The binder covers a patch of bacterial N-acetylglutamate synthase formed mainly by β-strands, with smaller contributions from loops. The patch combines histidine, tyrosine and aliphatic residues with charged and polar ones, among which lysine and arginine are prominent. The binder is an antibody Fv. Every structure and binding outcome described here is a computational prediction, not a measurement.

Target sequence: MVHYDGKQFVAKENSENGEVSSATVFQYKQEGRILTGTYSGGEILTGTLIGLVDDQGHLRFRYNHVNVDYEIRGGECYSIPEQLADGRIRLHEKWKWNDDSRSEGTSIVEEILR

Starting design: VH: QVQLQESGPGLVKPSETLSLTCTVSGFSGGTNHIHWVRQAPGKGLEWLGVIDDDGIAEYNTPFTSRLTISVDTSKNQFSLKLSSVTAADTAVYYCAREIRGALEHWGQGTLVTVSS VL: EIVLTQSPDFQSVTPKEKVTITCRASQSLSPFFHWYQQKPDQSPKLLIKHISELVSGIPSRFSGSGSGTDFTLTINSLEAEDAATYYCQQSLDYPWTFGQGTKLEIK

A model of the two together, with the target as the first chain:
């Protein structure tokens, strides 16, 4: 079972309509099935997320952040974990903005060891 | 356990509107993402579109001018309307519930024949 | 639009043999790729989600593998009840698409 408590992630890929970039770092906490986290960097001044971890380590969460234009943006995301050969976790993500555009995208974030 | 059931007329005349309803029961929480998929006799599966509980829909490109998918969340009913039908629209129509990209639950399907 | 091409279109196989069905995508899909089984006059049934996750209740003789653009469904010891048409499907981008299907018959 994949466990996320205390892990950090960095974005490797993101759709062009997203605001997360390779400069964005995520810090995850997990208590039981509850996932929480913060993220910042790149176009994101500060962000938070809250969601759930299932028995196979899949994540489903809602996120909100303030970007560099001082806009509040948020949405939903689900993540599917892949364990890399070196033991790090790669998350394959599909996200959707919760504004009227219903704009969607994909991203890949990878664990930072240290 | 989640169950889906399609309903509607089995015969539709050319140039008229095909109208179907998918009723979702046994729901255990969370949001519904309901897809419509059809299958012409002897042919493969064709994705028509999707709608969520907020009424936000996406349509396959050839159908954007003729297809409307809608939801009545108070009844857990999802509707499909396809206007200006021809014989090429004869197919079995399925509704299916998605969980994270996979169509996990399918209705039994309903055959709609377009014939004068 | 993402094109999925299955191979073979049709296969006749002896019971207890290993069967391999492939699906090739026009662009990388990982992990947004799934397999379905459809028996005559029945709705499709999800077999494997996200490339390799076996759905609860599906026999362990079914497995999925692959990455990027190349994916494989394997039936390790074929049983008579496995006679069906098999479809791959991508959920990376709209419109969602299916492969053309692989019809499997048992000798």
């Amino acid at each position: 079972m994949v466990h996320y408590d205390g892990k950090q992630f960095v974005a490797k890929e993101n759709s062009e309509n997203g605001e997360v970039s390779s400069a964005t770092v995520f810090q995850y906490k997990q208590e039981g099935r509850i996932l929480t986290g913060t993220y910042s960097g790149g176009e994101i001044l500060t962000g938070t997320l809250i969601g759930l971890v299932d028995d196979q380590g899949h994540l489903r969460f809602r996120y909100n952040h303030v970007n560099v234009d001082y806009e509040i943006r948020g949405g939903e995301c689900y993540s599917i974990p892949e364990q890399l050969a070196d033991g790090r976790i790669r998350l394959h993500e599909k996200w959707k903005w919760n504004d009227d555009s219903r704009s969607e995208g994909t991203s890949i974030v990878e664990e930072i060891l240290r | 356990q989640v169950q889906l059931q399609e309903s509607g007329p089995g015969l539709v005349k050319p140039s008229e509107t095909l109208s179907l309803t998918c009723t979702v029961s046994g729901f255990s929480g969370g949001t519904n993402h309901i897809h419509w998929v059809r299958q012409a006799p002897g042919k493969g599966l064709e994705w028509l579109g999707v709608i969520d509980d907020d009424g936000i829909a996406e349509y396959n490109t050839p159908f954007t001018s003729r297809l409307t998918i809608s939801v009545d969340t108070s009844k857990n009913q999802f509707s499909l309307k396809l206007s200006s039908v021809t014989a090429a629209d004869t197919a079995v129509y399925y509704c299916a519930r998605e969980i994270r990209g996979a169509l996990e639950h399918w209705g039994q399907g309903t055959l709609v024949t377009v014939s004068s | 639009e993402i094109v999925l091409t299955q191979s073979p279109d049709f296969q006749s196989v002896t019971p207890k043999e290993k069967v391999t069905i492939t699906c090739r995508a026009s662009q990388s899909l990982s992990p947004f790729f799934h397999w379905y089984q459809q028996k005559p006059d029945q709705s499709p049934k999800l077999l494997i989600k996200h490339i390799s996750e076996l759905v609860s209740g599906i026999p362990s003789r079914f497995s999925g593998s692959g990455s990027g653009t190349d994916f494989t469904l394997t039936i390790n010891s074929l049983e008579a009840e496995d006679a069906a048409t098999y479809y791959c499907q991508q959920s990376l981008d709209y419109p969602w698409t299916f492969g053309q299907g692989t019809k499997l018959e048992i000798k």

Numbering is sequential along each chain and follows no antibody scheme. Heavy- and light-chain residues carry the prefixes H: and L:, and target residues carry none. The target's strands contribute His58, Leu59, Arg60, Tyr78, Ile80, His92, Lys94, Lys96 and Glu104, and its loops contribute Gln56 and Arg102. Each variant is built on, and compared with, the best design so far, called the current lead. Initially this is the starting design, which cannot be placed reliably on the target.

The first variant combines H:Glu58→Asp in CDR-H2 with L:Phe32→Leu in CDR-L1, shortening an acidic side chain and removing an aromatic ring. Neither original residue has assignable contacts. Predicted affinity decreases, and the pair is dropped. The variant's placement is also uncertain, and the effects of the two substitutions cannot be separated.

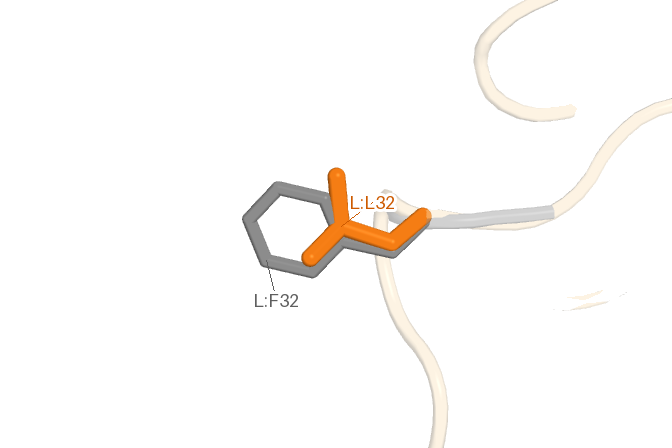
L:Phe32→Leu, with the old binder overlaid on the new pose, the old side chain gray and the new one orange; target residues, blue in these close-ups, are too distant to be drawn here. Dashes in these pictures mark polar contacts in a single prediction; the text goes by what most predictions agree on, which may be fewer bonds.

L:His50→Leu replaces a polar CDR-L2 ring, whose partners are undetermined, with an aliphatic side chain. The result is a decrease in predicted affinity, so histidine stays. No dependable binding geometry emerges to explain the loss.

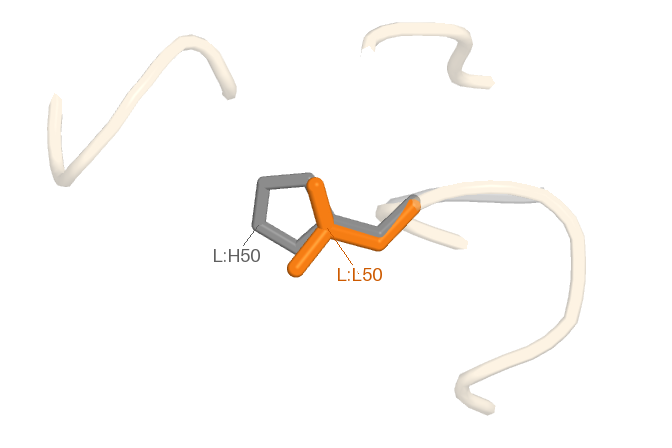
L:His50→Leu, with the old binder overlaid on the new pose and no target residue near enough to draw.

H:Arg100→Ile in CDR-H3 is paired with L:Pro31→Tyr in CDR-L1, removing a positive charge and a backbone constraint at positions with no established contacts. Predicted affinity decreases, and neither substitution is kept. The complex remains poorly defined, and either change could be responsible.

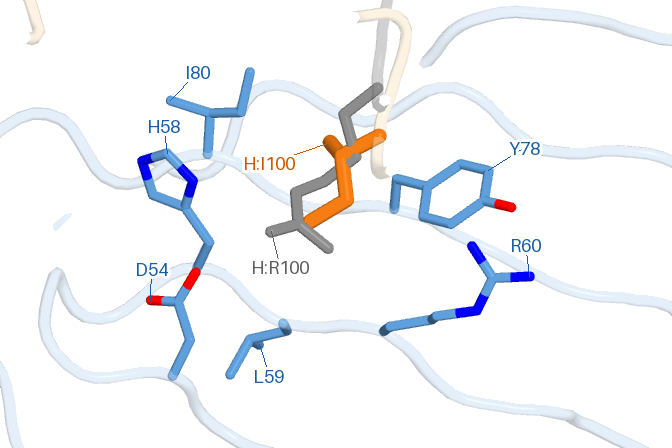
H:Arg100→Ile, shown with target residues Asp54, His58, Leu59, Arg60, Tyr78 and Ile80.

L:His50→Trp puts a larger aromatic ring in place of the CDR-L2 histidine, whose contacts are still unknown. This variant has lower predicted affinity than the current lead and is set aside. Its orientation is unreliable, but together with the leucine result it suggests that added hydrophobicity alone does not help here.

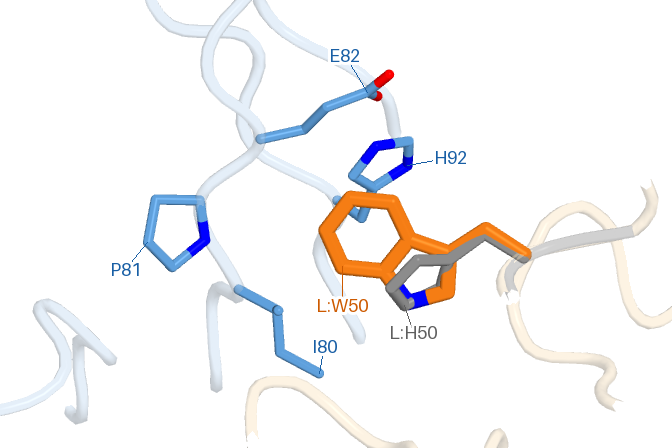
L:His50→Trp, with the old binder overlaid on the new pose, beside target residues Ile80, Pro81, Glu82 and His92.

In CDR-L3, L:Ser91→Tyr exchanges a small hydroxyl-bearing residue, with no assignable partner, for a bulky one. Predicted affinity decreases, and serine is retained. Crowding is a possible cause, although the model is too uncertain to show it.

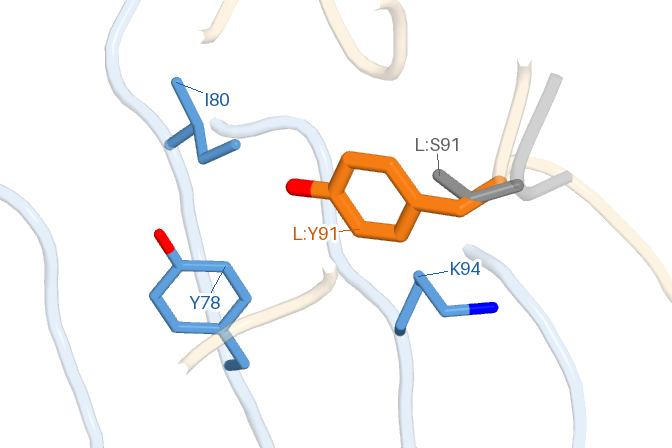
L:Ser91→Tyr, shown with target residues Tyr78, Ile80 and Lys94.

L:Glu53→Leu removes a CDR-L2 carboxylate whose interactions in the current lead are unresolved. The substitution lowers predicted affinity and is not carried forward. Leucine cannot form the side-chain hydrogen bonds available to glutamate, but no trustworthy structure connects that difference to the result.

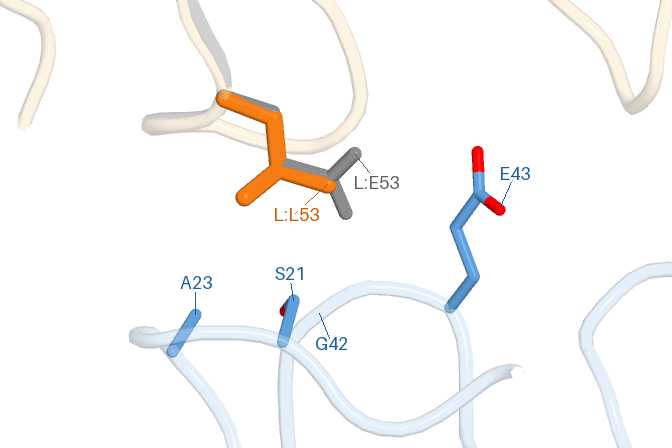
L:Glu53→Leu, with the old binder overlaid on the new pose, beside target residues Ser21, Ala23, Gly42 and Glu43.

L:Tyr94→Arg introduces a positive charge into CDR-L3 in place of an aromatic residue with undetermined contacts. Predicted affinity decreases, leaving the current lead unchanged. The variant has no well-defined position on the target, so the cause remains open.

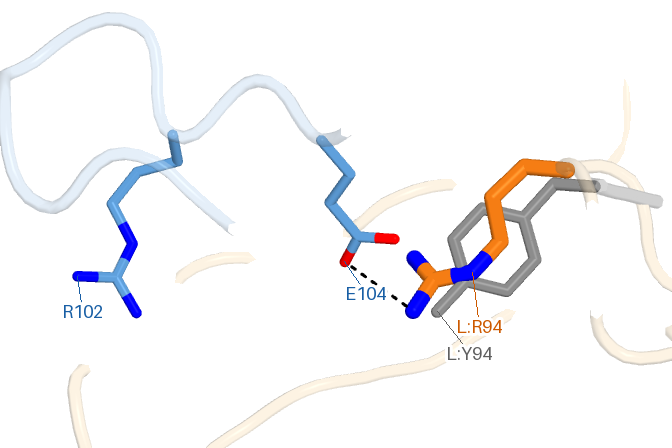
L:Tyr94→Arg, shown with target residues Arg102 and Glu104.

H:Arg100→Phe and L:Glu53→Ala together replace two charged residues, neither with known partners, by nonpolar ones. The pair decreases predicted affinity and is discarded. No reliable contacts are available, and the loss cannot be attributed to either position alone.

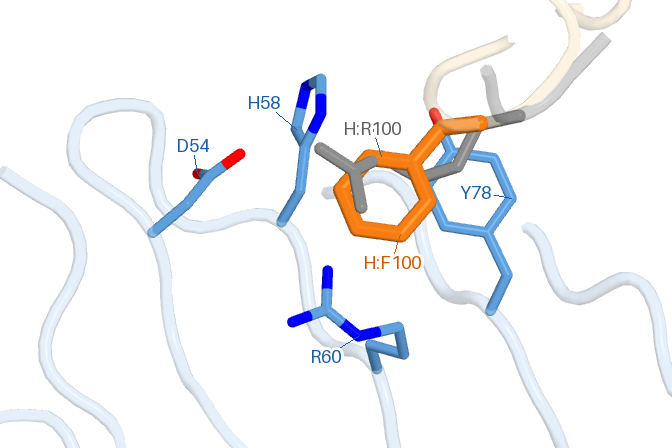
H:Arg100→Phe, shown with target residues Asp54, His58, Arg60 and Tyr78.

L:Leu92→Asp makes a hydrophobic CDR-L3 position acidic; what the leucine touches is not established. Predicted affinity falls, so leucine remains. The binding mode is still unresolved, though the result suggests that negative charge is not useful everywhere, even against a patch rich in basic residues.

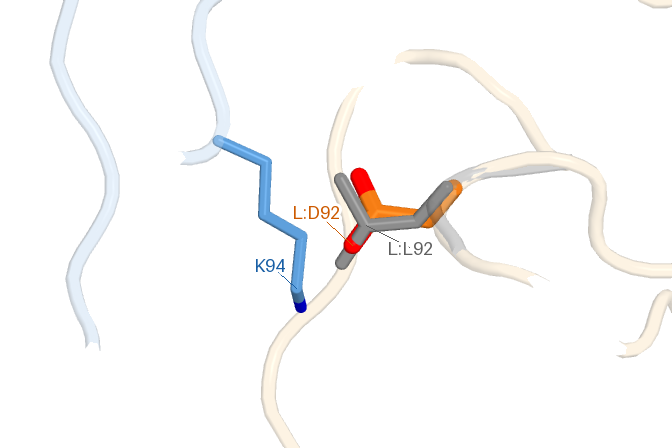
L:Leu92→Asp, with the old binder overlaid on the new pose, beside target residue Lys94.

H:Gly101→Arg adds a long, positive side chain at a CDR-H3 position with no defined contacts. A decrease in predicted affinity follows, and glycine is kept. The loop may need the backbone freedom or small size of glycine, but the uncertain complex offers no test of either idea.

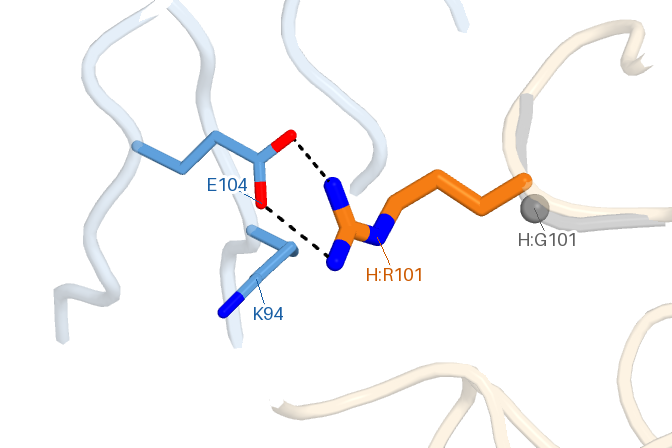
H:Gly101→Arg, with the old binder overlaid on the new pose, beside target residues Lys94 and Glu104.

H:Gly29→Asp adds a short, acidic side chain at a CDR-H1 position that likewise has no defined contacts. Predicted affinity increases, and this variant becomes the current lead. The binder can now be placed on the target, yet H:Asp29 makes no persistent contact with it. Direct contacts therefore do not explain the gain, which may reflect a change in loop conformation or overall charge.

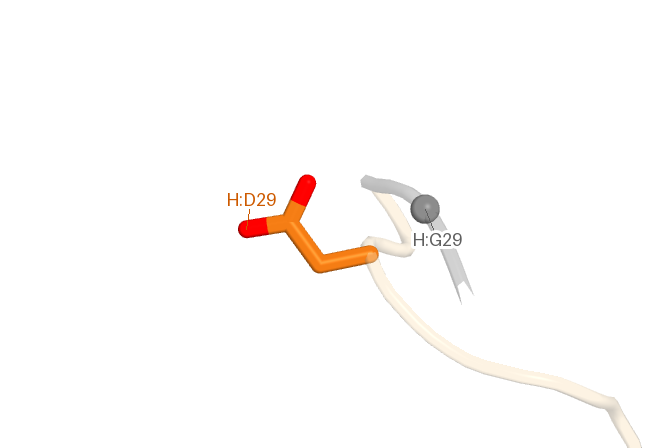
H:Gly29→Asp, with no target residue near enough to draw.

H:Arg100→Met changes a CDR-H3 residue that, in the current lead, forms a salt bridge with target Asp54 and rests against Tyr78, while lying near the like charge of Arg60. Predicted affinity increases greatly, and the substitution is carried forward. Methionine packs against His58, Tyr78 and Ile80. Relief of repulsion and broader nonpolar contact probably outweigh the lost salt bridge. Isoleucine and phenylalanine also remove the charge, but each was tested with a second substitution and without H:Asp29. The flexible, unbranched methionine may fit better than either, although those variants do not establish this.

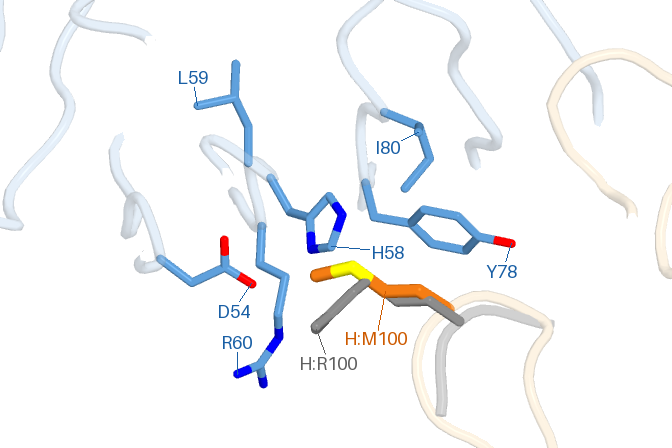
H:Arg100→Met, shown with target residues Asp54, His58, Leu59, Arg60, Tyr78 and Ile80.

L:Asp93→Phe replaces a CDR-L3 aspartate that only grazes Lys94. Predicted affinity decreases sharply, and aspartate is retained. The variant no longer has a reliable placement on the target. So light a contact does not readily account for so large a loss; the aspartate may support the loop's shape or provide longer-range attraction to the basic surface.

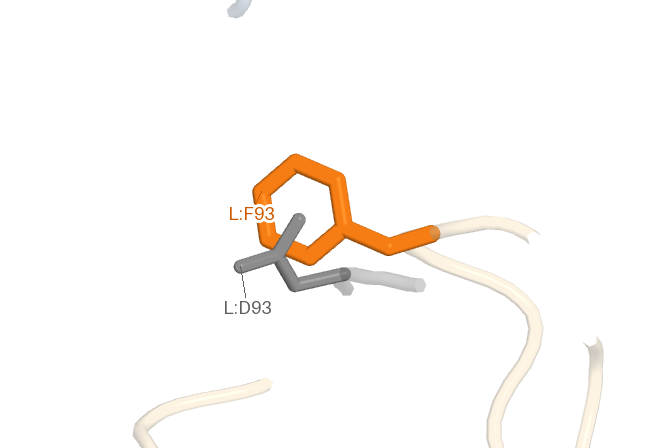
L:Asp93→Phe, with no target residue close enough to be shown.

L:Phe32→Glu puts a carboxylate in place of the CDR-L1 ring that lies against His92 and Lys94. The decrease in predicted affinity is large, and the variant is dropped. Its binding geometry is too uncertain to assign new contacts. Although the neighboring lysine might seem to invite an acid, this position probably depends on nonpolar packing, for which a histidine ring and the methylene groups of lysine both offer surface.

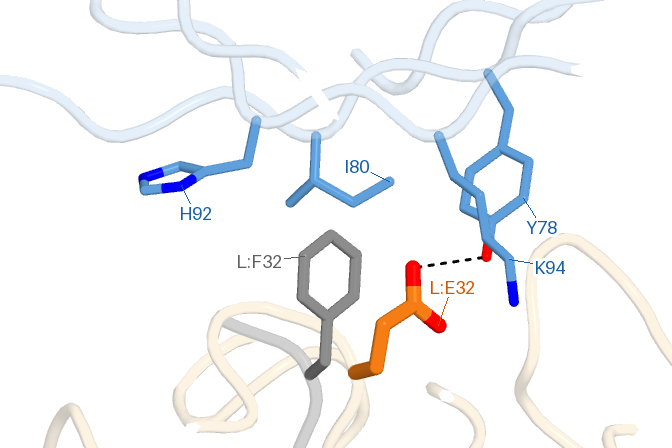
L:Phe32→Glu, shown with target residues Tyr78, Ile80, His92 and Lys94.

L:Phe32→Trp enlarges the same ring, which contacts His92 and Lys94, while keeping it aromatic. Predicted affinity decreases, though less than with glutamate, and phenylalanine stays. Tryptophan preserves the original contacts and also reaches Tyr78, Ile80 and Glu93, so a wider footprint does not ensure a better prediction. The contacts alone do not explain the loss, but the larger ring may disturb neighboring packing. A preference for the size and shape of phenylalanine would also fit the earlier paired variant containing leucine.

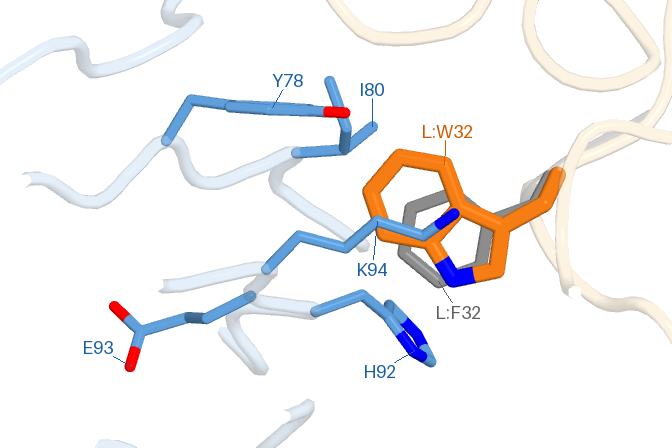
L:Phe32→Trp, shown with target residues Tyr78, Ile80, His92, Glu93 and Lys94.

H:His33→Lys in CDR-H1 is combined with L:Leu54→Ser in CDR-L2. The histidine makes only marginal contact with Lys96, and the leucine has no consistent target partner. Predicted affinity increases, and both substitutions enter the current lead. H:Lys33 forms a salt bridge with Glu104, while L:Ser54 makes a backbone hydrogen bond with Gln56. Unchanged residues also gain interactions: H:Asp54 pairs with Lys96, and the framework residue L:Lys49 hydrogen-bonds to Gln56. Better polar complementarity on both chains is a plausible explanation, but neither substitution can be credited alone.

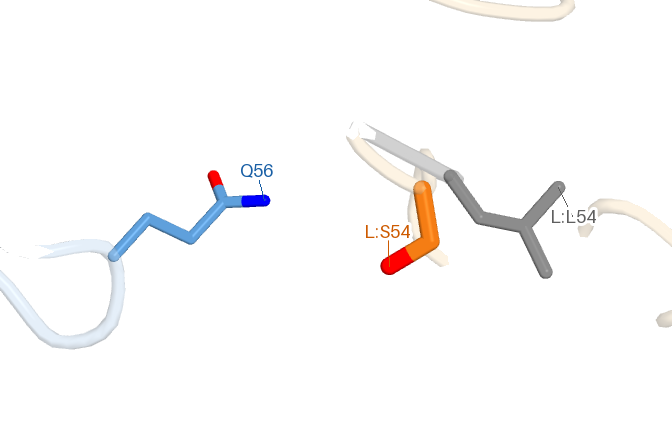
L:Leu54→Ser, shown with target residue Gln56.

L:Tyr94→His installs a smaller ring where the CDR-L3 tyrosine just brushes Glu104. Predicted affinity is essentially unchanged, and the current lead keeps its tyrosine. Histidine touches Glu104 just as lightly, while H:Glu58 now lies near that same acidic residue, a potentially repulsive arrangement. The position appears to accept either ring, perhaps because neither engages the target closely. The earlier loss with arginine cautions against assuming wider tolerance.

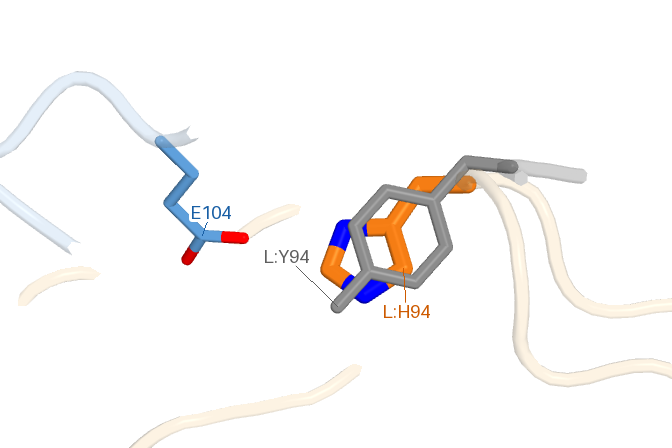
L:Tyr94→His, shown with target residue Glu104.

The best design overall carries H:Gly29→Asp, H:His33→Lys, H:Arg100→Met and L:Leu54→Ser. Its predicted affinity is far higher than that of the starting design, and its interface is modelled with confidence.

Final design: VH: QVQLQESGPGLVKPSETLSLTCTVSGFSDGTNKIHWVRQAPGKGLEWLGVIDDDGIAEYNTPFTSRLTISVDTSKNQFSLKLSSVTAADTAVYYCAREIMGALEHWGQGTLVTVSS VL: EIVLTQSPDFQSVTPKEKVTITCRASQSLSPFFHWYQQKPDQSPKLLIKHISESVSGIPSRFSGSGSGTDFTLTINSLEAEDAATYYCQQSLDYPWTFGQGTKLEIK

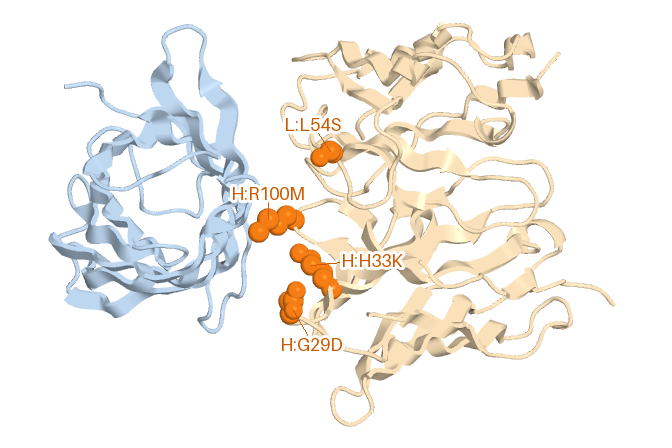
The whole final complex, with the target pale blue, the binder pale orange and the side chains that differ from the starting design as orange spheres.

Against this target, the predictions favor uncharged packing over the strands, supported by specifically placed polar partners. H:Met100 lies against His58, Arg60, Tyr78 and Ile80, where a flexible, nonpolar side chain is strongly preferred to arginine. L:Phe32 covers His92 and Lys94, and a medium-sized aromatic ring fares best among the residues tried there. L:Pro31 adds packing against Ile80 and His92, and L:His50 against Ile80.

The favored charges match their local partners: a basic side chain at H:33 for Glu104, and acidic ones at H:52 and H:54 for Lys96, with H:Asp54 also engaging Arg102. On the light chain, L:Glu53 hydrogen-bonds to His58, while L:Lys49 and L:Ser54 engage Gln56. L:Ser91 and L:Leu92 make backbone hydrogen bonds with Lys94. Aspartate is also preferred at H:29 and L:93, despite little or no direct contact.

The predictions argue most strongly against a positive charge at H:100 beside Arg60, an acid at L:32 and phenylalanine at L:93. Tryptophan at L:32 is also disfavored. With less structural support, because they were tested on the poorly placed starting design, the same applies to leucine or tryptophan at L:50, leucine at L:53, tyrosine at L:91, aspartate at L:92, and arginine at L:94 or H:101.